Ranking antibody variants against a Nocardioides Hsp90 activator homolog

How can an antibody cover nonpolar side chains without leaving the charged groups beside them short of partners? This site on the Activator of Hsp90 ATPase homolog 1-like protein from Nocardioides mixes valines, leucines and alanines with acidic residues, which give up water reluctantly. All structures and binding outcomes here are computational estimates, and none has been measured.

The target sequence is: MSAPDAPLQHAVDVACDPGRAFEVFTDLGSWWDPASTPDPEAFAGPEVVPGVDGEVVLLVGGERRPLGRVTTWEPGVRYAQTYRPHWWQPTDAHPTWLDVAFTAEGGVCLVEFRHGGWDATNLHLRERCSDWPDLLGRFARACVG

The starting antibody Fv is: VH: QVQLQESGPGLVKPSETLSLTCTVSGFSSHLFLIHWVRQAPGKGLEWLGVIFTGGVTKYNTPFTSRLTISVDTSKNQFSLKLSSVTAADTAVYYCARLSPVLGHHWGQGTLVTVSS VL: EIVLTQSPDFQSVTPKEKVTITCRASQSVDSYRHWYQQKPDQSPKLLIKHASELVSGIPSRFSGSGSGTDFTLTINSLEAEDAATYYCQQSNSFPFTFGQGTKLEIK

Backbone model:
Amino acid sequence: MSAPDAPLQHAVDVACDPGRAFEVFTDLGSWWDPASTPDPEAFAGPEVVPGVDGEVVLLVGGERRPLGRVTTWEPGVRYAQTYRPHWWQPTDAHPTWLDVAFTAEGGVCLVEFRHGGWDATNLHLRERCSDWPDLLGRFARACVG
Amino acid sequence: QVQLQESGPGLVKPSETLSLTCTVSGFSSHLFLIHWVRQAPGKGLEWLGVIFTGGVTKYNTPFTSRLTISVDTSKNQFSLKLSSVTAADTAVYYCARLSPVLGHHWGQGTLVTVSS
Amino acid sequence: EIVLTQSPDFQSVTPKEKVTITCRASQSVDSYRHWYQQKPDQSPKLLIKHASELVSGIPSRFSGSGSGTDFTLTINSLEAEDAATYYCQQSNSFPFTFGQGTKLEIK
């Protein structure tokens, strides 16, 4: 049992090297589930602009909507971004963060995913972030092909 | 605490399909990579295959035509099916998590005997 | 497929002696090589992971050394409880493979 404000943590082994795993992970639109958006029929993306300070956005009805900003860009090693979907309420809830580490394990790559930065302004949103296991499953499938 | 437990029939007739279940507790099966390993009586360990998160499998070469590994994520259960068995398939069968970072966890193993 | 060949297949040893078990890989497995202990009617137990990392709870008399093609498990002062079969294993590439095993017995 974890503390109520601890980062959400997930680990997945994928069938590729860390460089490939990083490329697939950062091509978010290639594996993201439209059902994990407010309006799947209007949704396109998400997209990330590579590199530190790159924007992370959704395209919703042709409009670019913020999801976050890249804070770490180390191909094959580590990816991090801020995370605050535009639909989160209240509007002054602080951003959270995503942190993803890639580790070679011989024939596989271990991918460690964390979603943290929970505080009094956003903690109520933590329980709504239950989709990560399904999303990471889609990511793992994308690593193969 | 991650725990793995194999179950299934201990006796299978030649030419039939060996079918085993591995039940996992302590982590979600969505994110859990499971290996299958067997050991014939008095012999060494033989790696059979693995299933990755998302359902991708890799099988040891001799078994590619006979082996199916699958997962039911709603039940945190992994399955092994080995078709067209012979006496050579008599072994203790293990399911295991073999992650250097997350740890190694082995089930207790289950003996499957192939006999008429 | 990477073939792992252990040496010796069998060794009868005296308590307190140093024991060395060798594993040779048909091609380099880098640091993705591991050692297991297995006692009769038990599941394999990981001793050494990633070439030389001692697993938590394993006595310090066990150690791993060597290269990606020739590597060893050492037991510096054998105890009676160390009588078991030992396997090397590689996870560098699929299929994962094990050595044929080395059985240690107490004289």
């Amino acid at each position: 049992m974890s503390a109520p404000d601890a980062p959400l943590q997930h680990a997945v082994d994928v069938a590729c090297d860390p460089g490939r795993a990083f490329e697939v992970f950062t091509d978010l639109g290639s594996w993201w589930d439209p059902a994990s958006t407010p309006d799947p029929e209007a949704f396109a993306g998400p997209e990330v602009v590579p590199g530190v300070d790159g924007e992370v956005v959704l395209l919703v009805g042709g409009e670019r909507r913020p999801l976050g900003r890249v804070t770490t860009w180390e191909p094959g090693v580590r990816y991090a971004q801020t995370y605050r979907p535009h639909w989160w309420q209240p509007t002054d809830a602080h951003p959270t963060w995503l942190d993803v580490a890639f580790t070679a394990e011989g024939g596989v790559c271990l991918v460690e995913f964390r979603h943290g930065g929970w505080d009094a302004t956003n903690l109520h949103l933590r329980e709504r972030c239950s989709d990560w296991p399904d999303l990471l499953g889609r990511f793992a499938r994308a690593c193969v092909g | 605490q991650v725990q793995l437990q194999e179950s299934g029939p201990g006796l299978v007739k030649p030419s039939e399909t060996l079918s085993l279940t591995c039940t996992v507790s302590g982590f979600s099966s969505h994110l859990f990579l499971i290996h299958w390993v067997r050991q014939a009586p008095g012999k060494g360990l033989e790696w059979l295959g693995v299933i990755f998160t998302g359902g991708v499998t890799k099988y040891n070469t001799p078994f590619t035509s006979r082996l199916t590994i699958s997962v039911d994520t709603s039940k945190n259960q992994f399955s092994l099916k080995l078709s067209s068995v012979t006496a050579a398939d008599t072994a203790v069968y293990y399911c295991a998590r073999l992650s250097p970072v997350l740890g190694h966890h082995w089930g207790q193993g289950t003996l499957v005997t192939v006999s008429s | 497929e990477i073939v792992l060949t252990q040496s010796p297949d069998f060794q009868s040893v005296t308590p307190k002696e140093k024991v060395t078990i060798t594993c040779r890989a048909s091609q380099s497995v880098d640091s993705y090589r591991h050692w297991y202990q297995q006692k009769p009617d038990q599941s394999p137990k990981l001793l050494i992971k990633h070439a030389s990392e001692l697993v938590s709870g394993i006595p310090s008399r066990f150690s791993g050394s060597g290269s990606g093609t020739d590597f060893t498990l050492t037991i510096n002062s054998l105890e009676a409880e160390d009588a078991a079969t030992y396997y090397c294993q590689q996870s560098n590439s699929f299929p994962f493979t094990f050595g044929q095993g080395t059985k240690l017995e107490i004289k």

Numbering is sequential along each chain. Every trial is made on, and compared with, the current lead, initially the starting Fv.

Q: What happens with light-chain Y32P in CDR-L1 and S91R in CDR-L3?

A: The pair ranks lower and is dropped. In the current lead, light-chain Tyr32 rests against target Ala104, Glu105 and Gly106, while light-chain Ser91 shares a backbone hydrogen bond with target Gly107. The variant cannot be placed reliably, so its contacts are unknown, and neither mutation can be blamed alone.

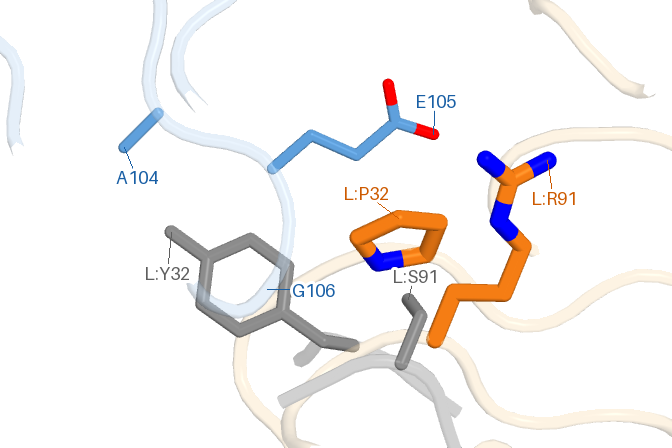
Light-chain Y32P and S91R are shown with target Ala104, Glu105 and Gly106, with old side chains gray, new ones orange and target residues blue. The close-ups each come from a single predicted structure, whose polar contacts are dashed; the text follows the consensus of the predictions, so the two can differ.

Q: How does heavy-chain G54S, in CDR-H2, fare?

A: It is predicted to be deleterious and is set aside. The glycine only grazes target Arg141, and the serine variant has no dependable docked structure. This position may need glycine's small size or backbone freedom.

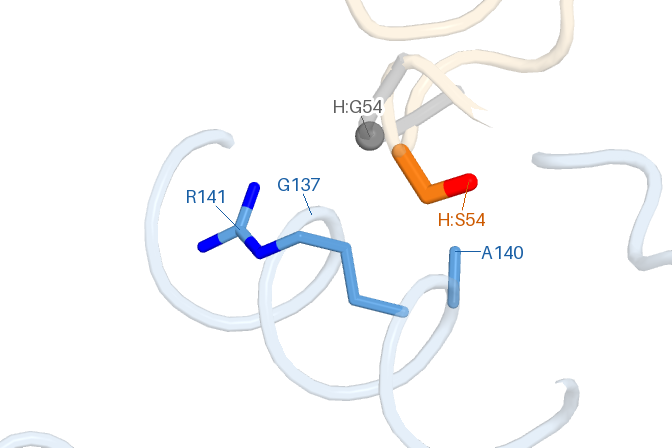
Heavy-chain G54S is laid onto the earlier design's pose, beside target Gly137, Ala140 and Arg141.

Q: What does heavy-chain P100L do in CDR-H3?

A: It ranks higher and becomes the current lead. Proline scarcely reaches target Glu105, whereas leucine lies against it and hydrogen-bonds to it through the backbone. Heavy-chain Ser99 and the heavy-chain Val101 backbone also gain bonds to that glutamate, although heavy-chain Leu102 loses contact with target Ala11. Proline has no backbone NH, so replacing it probably lets the loop gather donors around the carboxylate.

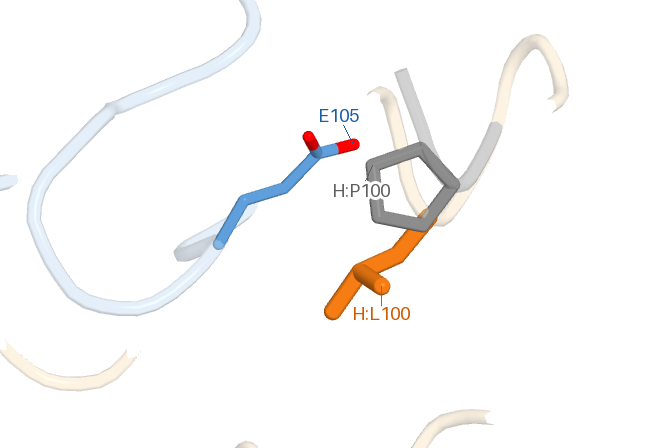
Heavy-chain P100L is shown with target Glu105.

Q: What follows from heavy-chain S29D and L33S, both in CDR-H1?

A: Together they are expected to enhance affinity, and both are kept. Heavy-chain Leu33 offers target Asp13 and Val108 only a nonpolar surface, while serine stays against the aspartate and hydrogen-bonds to it. Heavy-chain position 29 goes from no lasting contact to brushing target Gln9, His10 and Ala11. The new bond is a plausible cause, but the mutations are not tested separately.

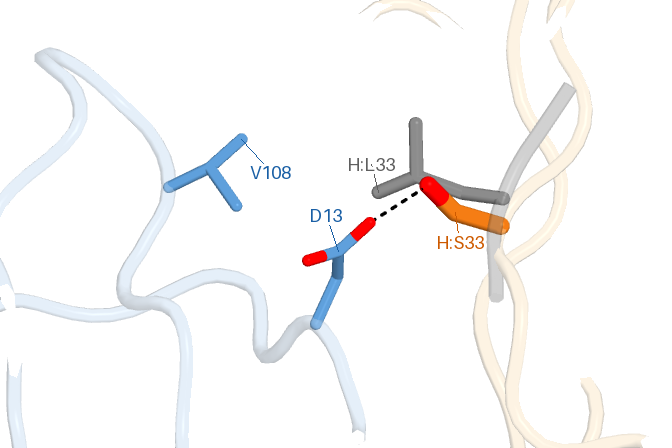
Heavy-chain L33S is shown with target Asp13 and Val108.

Q: How does light-chain Y32F compare?

A: It is predicted to be neutral, so tyrosine stays. Both rings cover target Glu105 and Gly106, and phenylalanine also meets target Ala104. The tyrosine hydroxyl appears to contribute little.

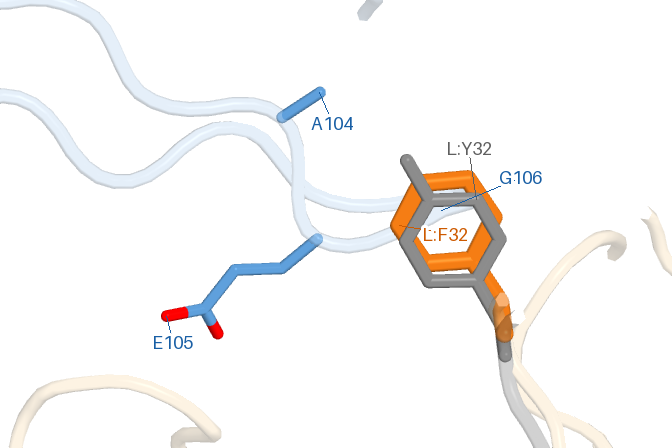
Light-chain Y32F appears beside target Ala104, Glu105 and Gly106.

Q: What about heavy-chain F32L, in CDR-H1?

A: This mutation is predicted to boost binding and joins the current lead. Phenylalanine only skims target Ala11, but leucine settles along target Ala11, Val12 and Asp13. Elsewhere, heavy-chain Val101 gains contact with target Thr103, and heavy-chain Ser33 loses its packing against target Asp13. A smaller, branched side chain seems to fit this strand better than a flat ring.

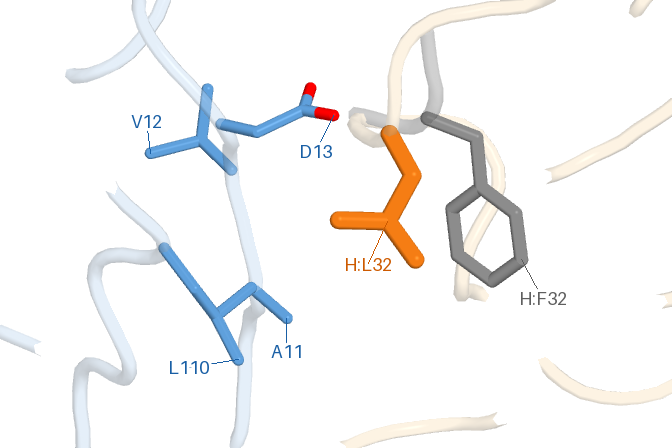
Heavy-chain F32L is shown with target Ala11, Val12, Asp13 and Leu110.

Q: What does heavy-chain L32Y do at the same position?

A: The variant is expected to be a weaker binder, and leucine remains. Tyrosine holds none of leucine's strand contacts steadily, and heavy-chain Ser33 loses a backbone hydrogen bond to target Asp13. Gains elsewhere, including a bond from heavy-chain Asp29 to target His10, apparently do not compensate. Both aromatic residues thus trail leucine here.

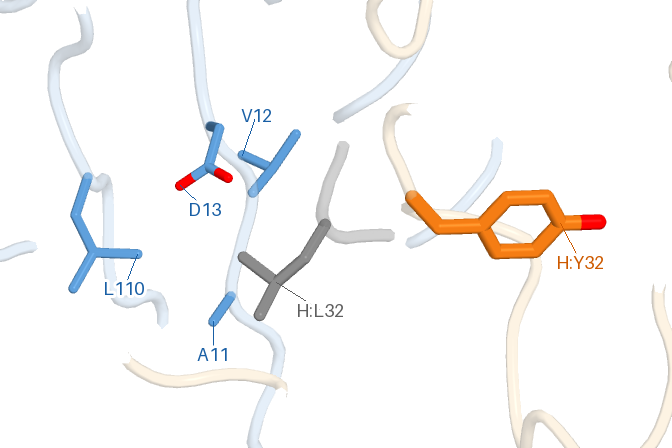
Heavy-chain L32Y is shown with target Ala11, Val12, Asp13 and Leu110.

Q: How do heavy-chain V101Y, in CDR-H3, and light-chain S91N fare together?

A: They rank about level with the current lead and are not kept. Tyrosine preserves valine's contacts with target Thr103 and Leu110 and its backbone bond to target Glu105, and also leans on that glutamate. Asparagine retains the bond to target Gly107 and adds one to the target Glu105 backbone. Extra contacts need not raise predicted affinity.

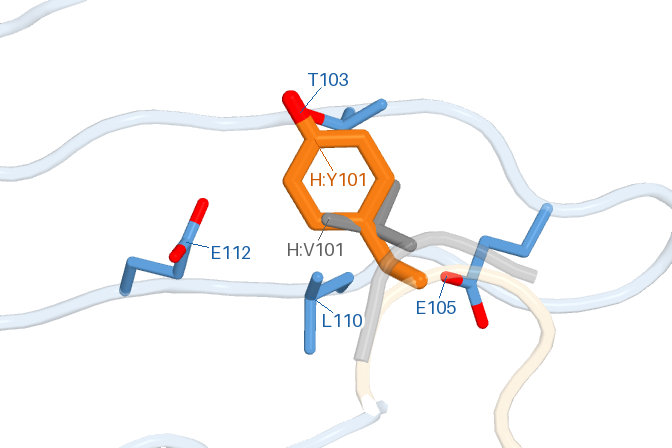
Heavy-chain V101Y appears with target Thr103, Glu105, Leu110 and Glu112.

Q: What is the effect of heavy-chain F52N, in CDR-H2?

A: It is predicted to diminish binding sharply and is discarded. Phenylalanine spreads across target Asp13, Val14, Ala15 and Val108. Asparagine makes only glancing contacts, and the antibody shifts on the target. A small polar amide probably cannot replace the ring's broad nonpolar face.

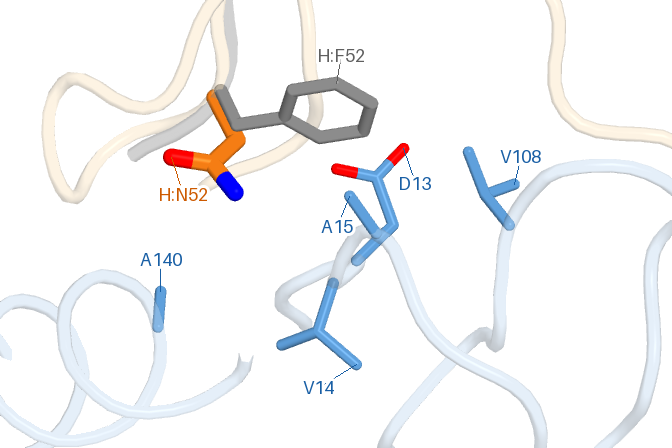
Heavy-chain F52N is shown with target Asp13, Val14, Ala15, Val108 and Ala140.

Q: What happens when heavy-chain F52L is paired with neighboring T53P?

A: The pair ranks far lower, leaving the current lead unchanged. Leucine keeps the ring's other contacts but misses target Val14. Proline touches target Val12, as threonine does, and adds target Asp13, while heavy-chain Leu32 loses its hold on both. The missing ring, the proline's constraint on the loop, or both could be responsible.

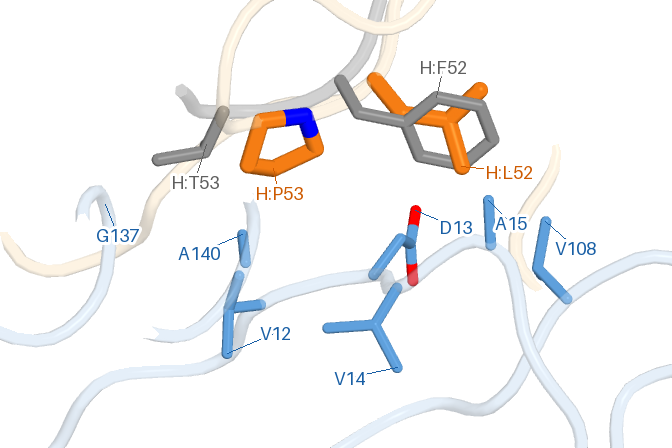
Heavy-chain F52L and T53P appear with target residues including Val12, Asp13, Val14, Ala15 and Val108.

Q: How does heavy-chain V101R fare?

A: Predicted binding is essentially unchanged, and arginine is not adopted. It keeps valine's backbone bond to target Glu105 and contact with target Leu110, trading target Thr103 for a salt bridge with target Glu112. The cost of desolvating and ordering a long charged side chain may cancel the attraction.

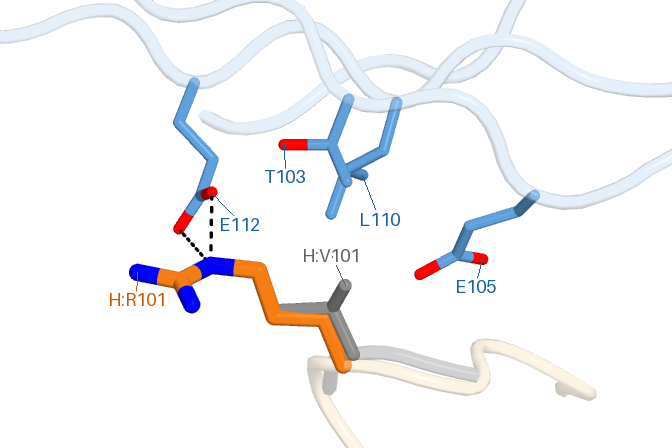
Heavy-chain V101R is shown with target Thr103, Glu105, Leu110 and Glu112.

Q: What comes of heavy-chain K58R, in CDR-H2, together with heavy-chain V101A?

A: This variant is expected to be a stronger binder and becomes the current lead. Arginine, like lysine, grazes target Ala15, and it also brushes target Val144. Alanine gives up target Thr103 and Leu110 but keeps the backbone bond to target Glu105, while heavy-chain Val56 gains contact with target Arg141. These contacts do not clearly explain the gain, and neither mutation can take sole credit.

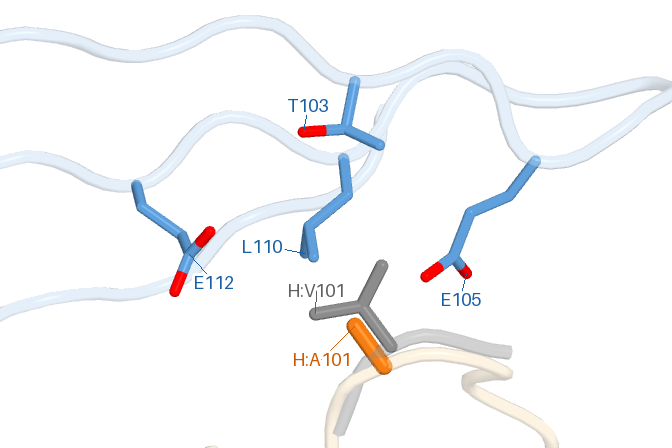
Heavy-chain V101A is shown with target Thr103, Glu105, Leu110 and Glu112.

Q: How do heavy-chain L31M, in CDR-H1, and heavy-chain L100R compare?

A: They are expected to reduce affinity greatly, so both leucines stay. Methionine still meets target Val12, Pro133 and Leu136 but loses target His10. Arginine keeps leucine's contacts with target Glu105, and heavy-chain Leu32 slips off target Asp13. Such modest changes explain neither the size of the drop nor which mutation causes it.

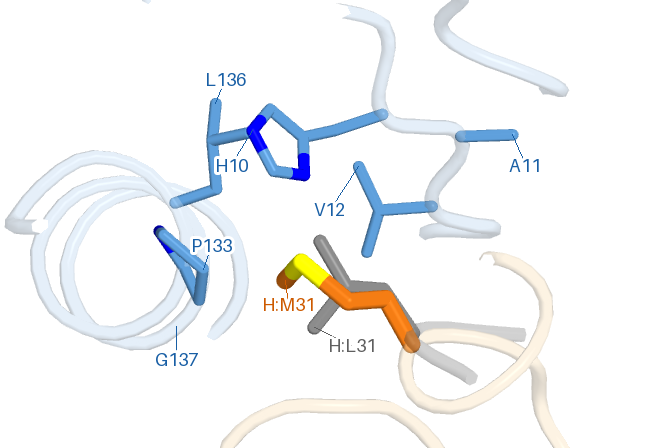
Heavy-chain L31M appears with target residues including His10, Val12, Pro133 and Leu136.

Q: What does heavy-chain S33R do?

A: It is predicted to be strongly deleterious, and serine is retained. Serine's hydrogen bonds to target Asp13 give way to salt bridges with target Asp13 and Glu105, plus contact with target Val108. Heavy-chain Leu31 also loses target Val12. Despite the complementary charge, arginine is probably too bulky here.

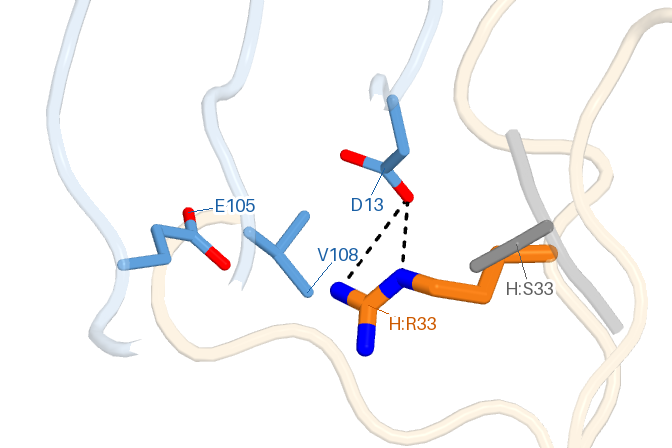
Heavy-chain S33R is shown with target Asp13, Glu105 and Val108.

Q: What about heavy-chain R58F?

A: It ranks about the same, so arginine stays. The ring sits against target Ala15 more fully than arginine does, but heavy-chain Thr53 loses target Val12 and light-chain Phe94 loses target Gly107. The changes may offset one another.

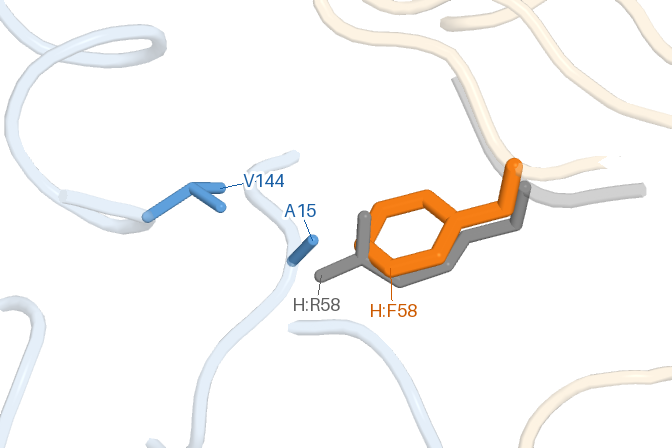
Heavy-chain R58F appears beside target Ala15 and Val144.

Q: How does heavy-chain S33R fare alongside heavy-chain R58K?

A: The combination ranks far lower and is rejected. Heavy-chain Arg33 again bridges target Asp13 and Glu105, this time preserving serine's backbone bond to the aspartate. Lysine keeps a faint contact with target Ala15 but not Val144. Since S33R alone also ranks far lower, it is the likelier cause.

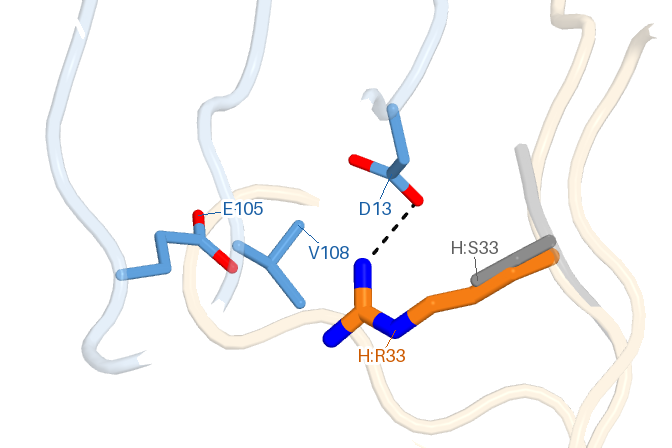
Heavy-chain S33R is shown beside target Asp13, Glu105 and Val108.

The best design overall carries heavy-chain S29D, F32L, L33S, K58R, P100L and V101A, with the light chain unchanged. It ranks far higher than the start, and its interface is predicted with confidence.

Its sequence is: VH: QVQLQESGPGLVKPSETLSLTCTVSGFSDHLLSIHWVRQAPGKGLEWLGVIFTGGVTRYNTPFTSRLTISVDTSKNQFSLKLSSVTAADTAVYYCARLSLALGHHWGQGTLVTVSS VL: EIVLTQSPDFQSVTPKEKVTITCRASQSVDSYRHWYQQKPDQSPKLLIKHASELVSGIPSRFSGSGSGTDFTLTINSLEAEDAATYYCQQSNSFPFTFGQGTKLEIK

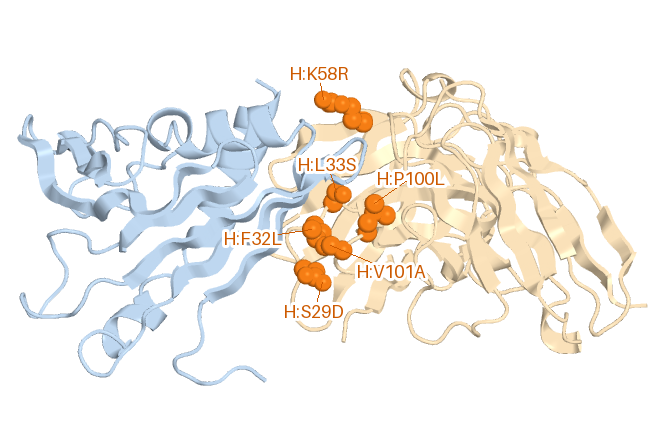
The whole final complex shows the target in pale blue, the binder in pale orange and side chains that differ from the start as orange spheres.

The predictions favor meeting this target's acids with compact, neutral hydrogen-bond donors. Heavy-chain Ser33 serves target Asp13, while heavy-chain Ser99 and the backbone at heavy-chain positions 100 and 101 serve target Glu105. Side chains at heavy-chain positions 58 and 101 appear freer to vary.

They also favor closely fitted nonpolar groups: heavy-chain Leu31 against target Val12, Pro133 and Leu136, heavy-chain Leu32 along the strand around target Val12, and heavy-chain Phe52 across target Val14, Ala15 and Val108. The light chain supplies a ring at position 32 and backbone bonds from positions 91 and 92 to target Gly107. In the heavy chain, the predictions argue against proline at 100, phenylalanine or tyrosine at 32, arginine at 33, losing the ring at 52 and replacing Gly54 with serine. None of the added salt bridges brings a predicted gain.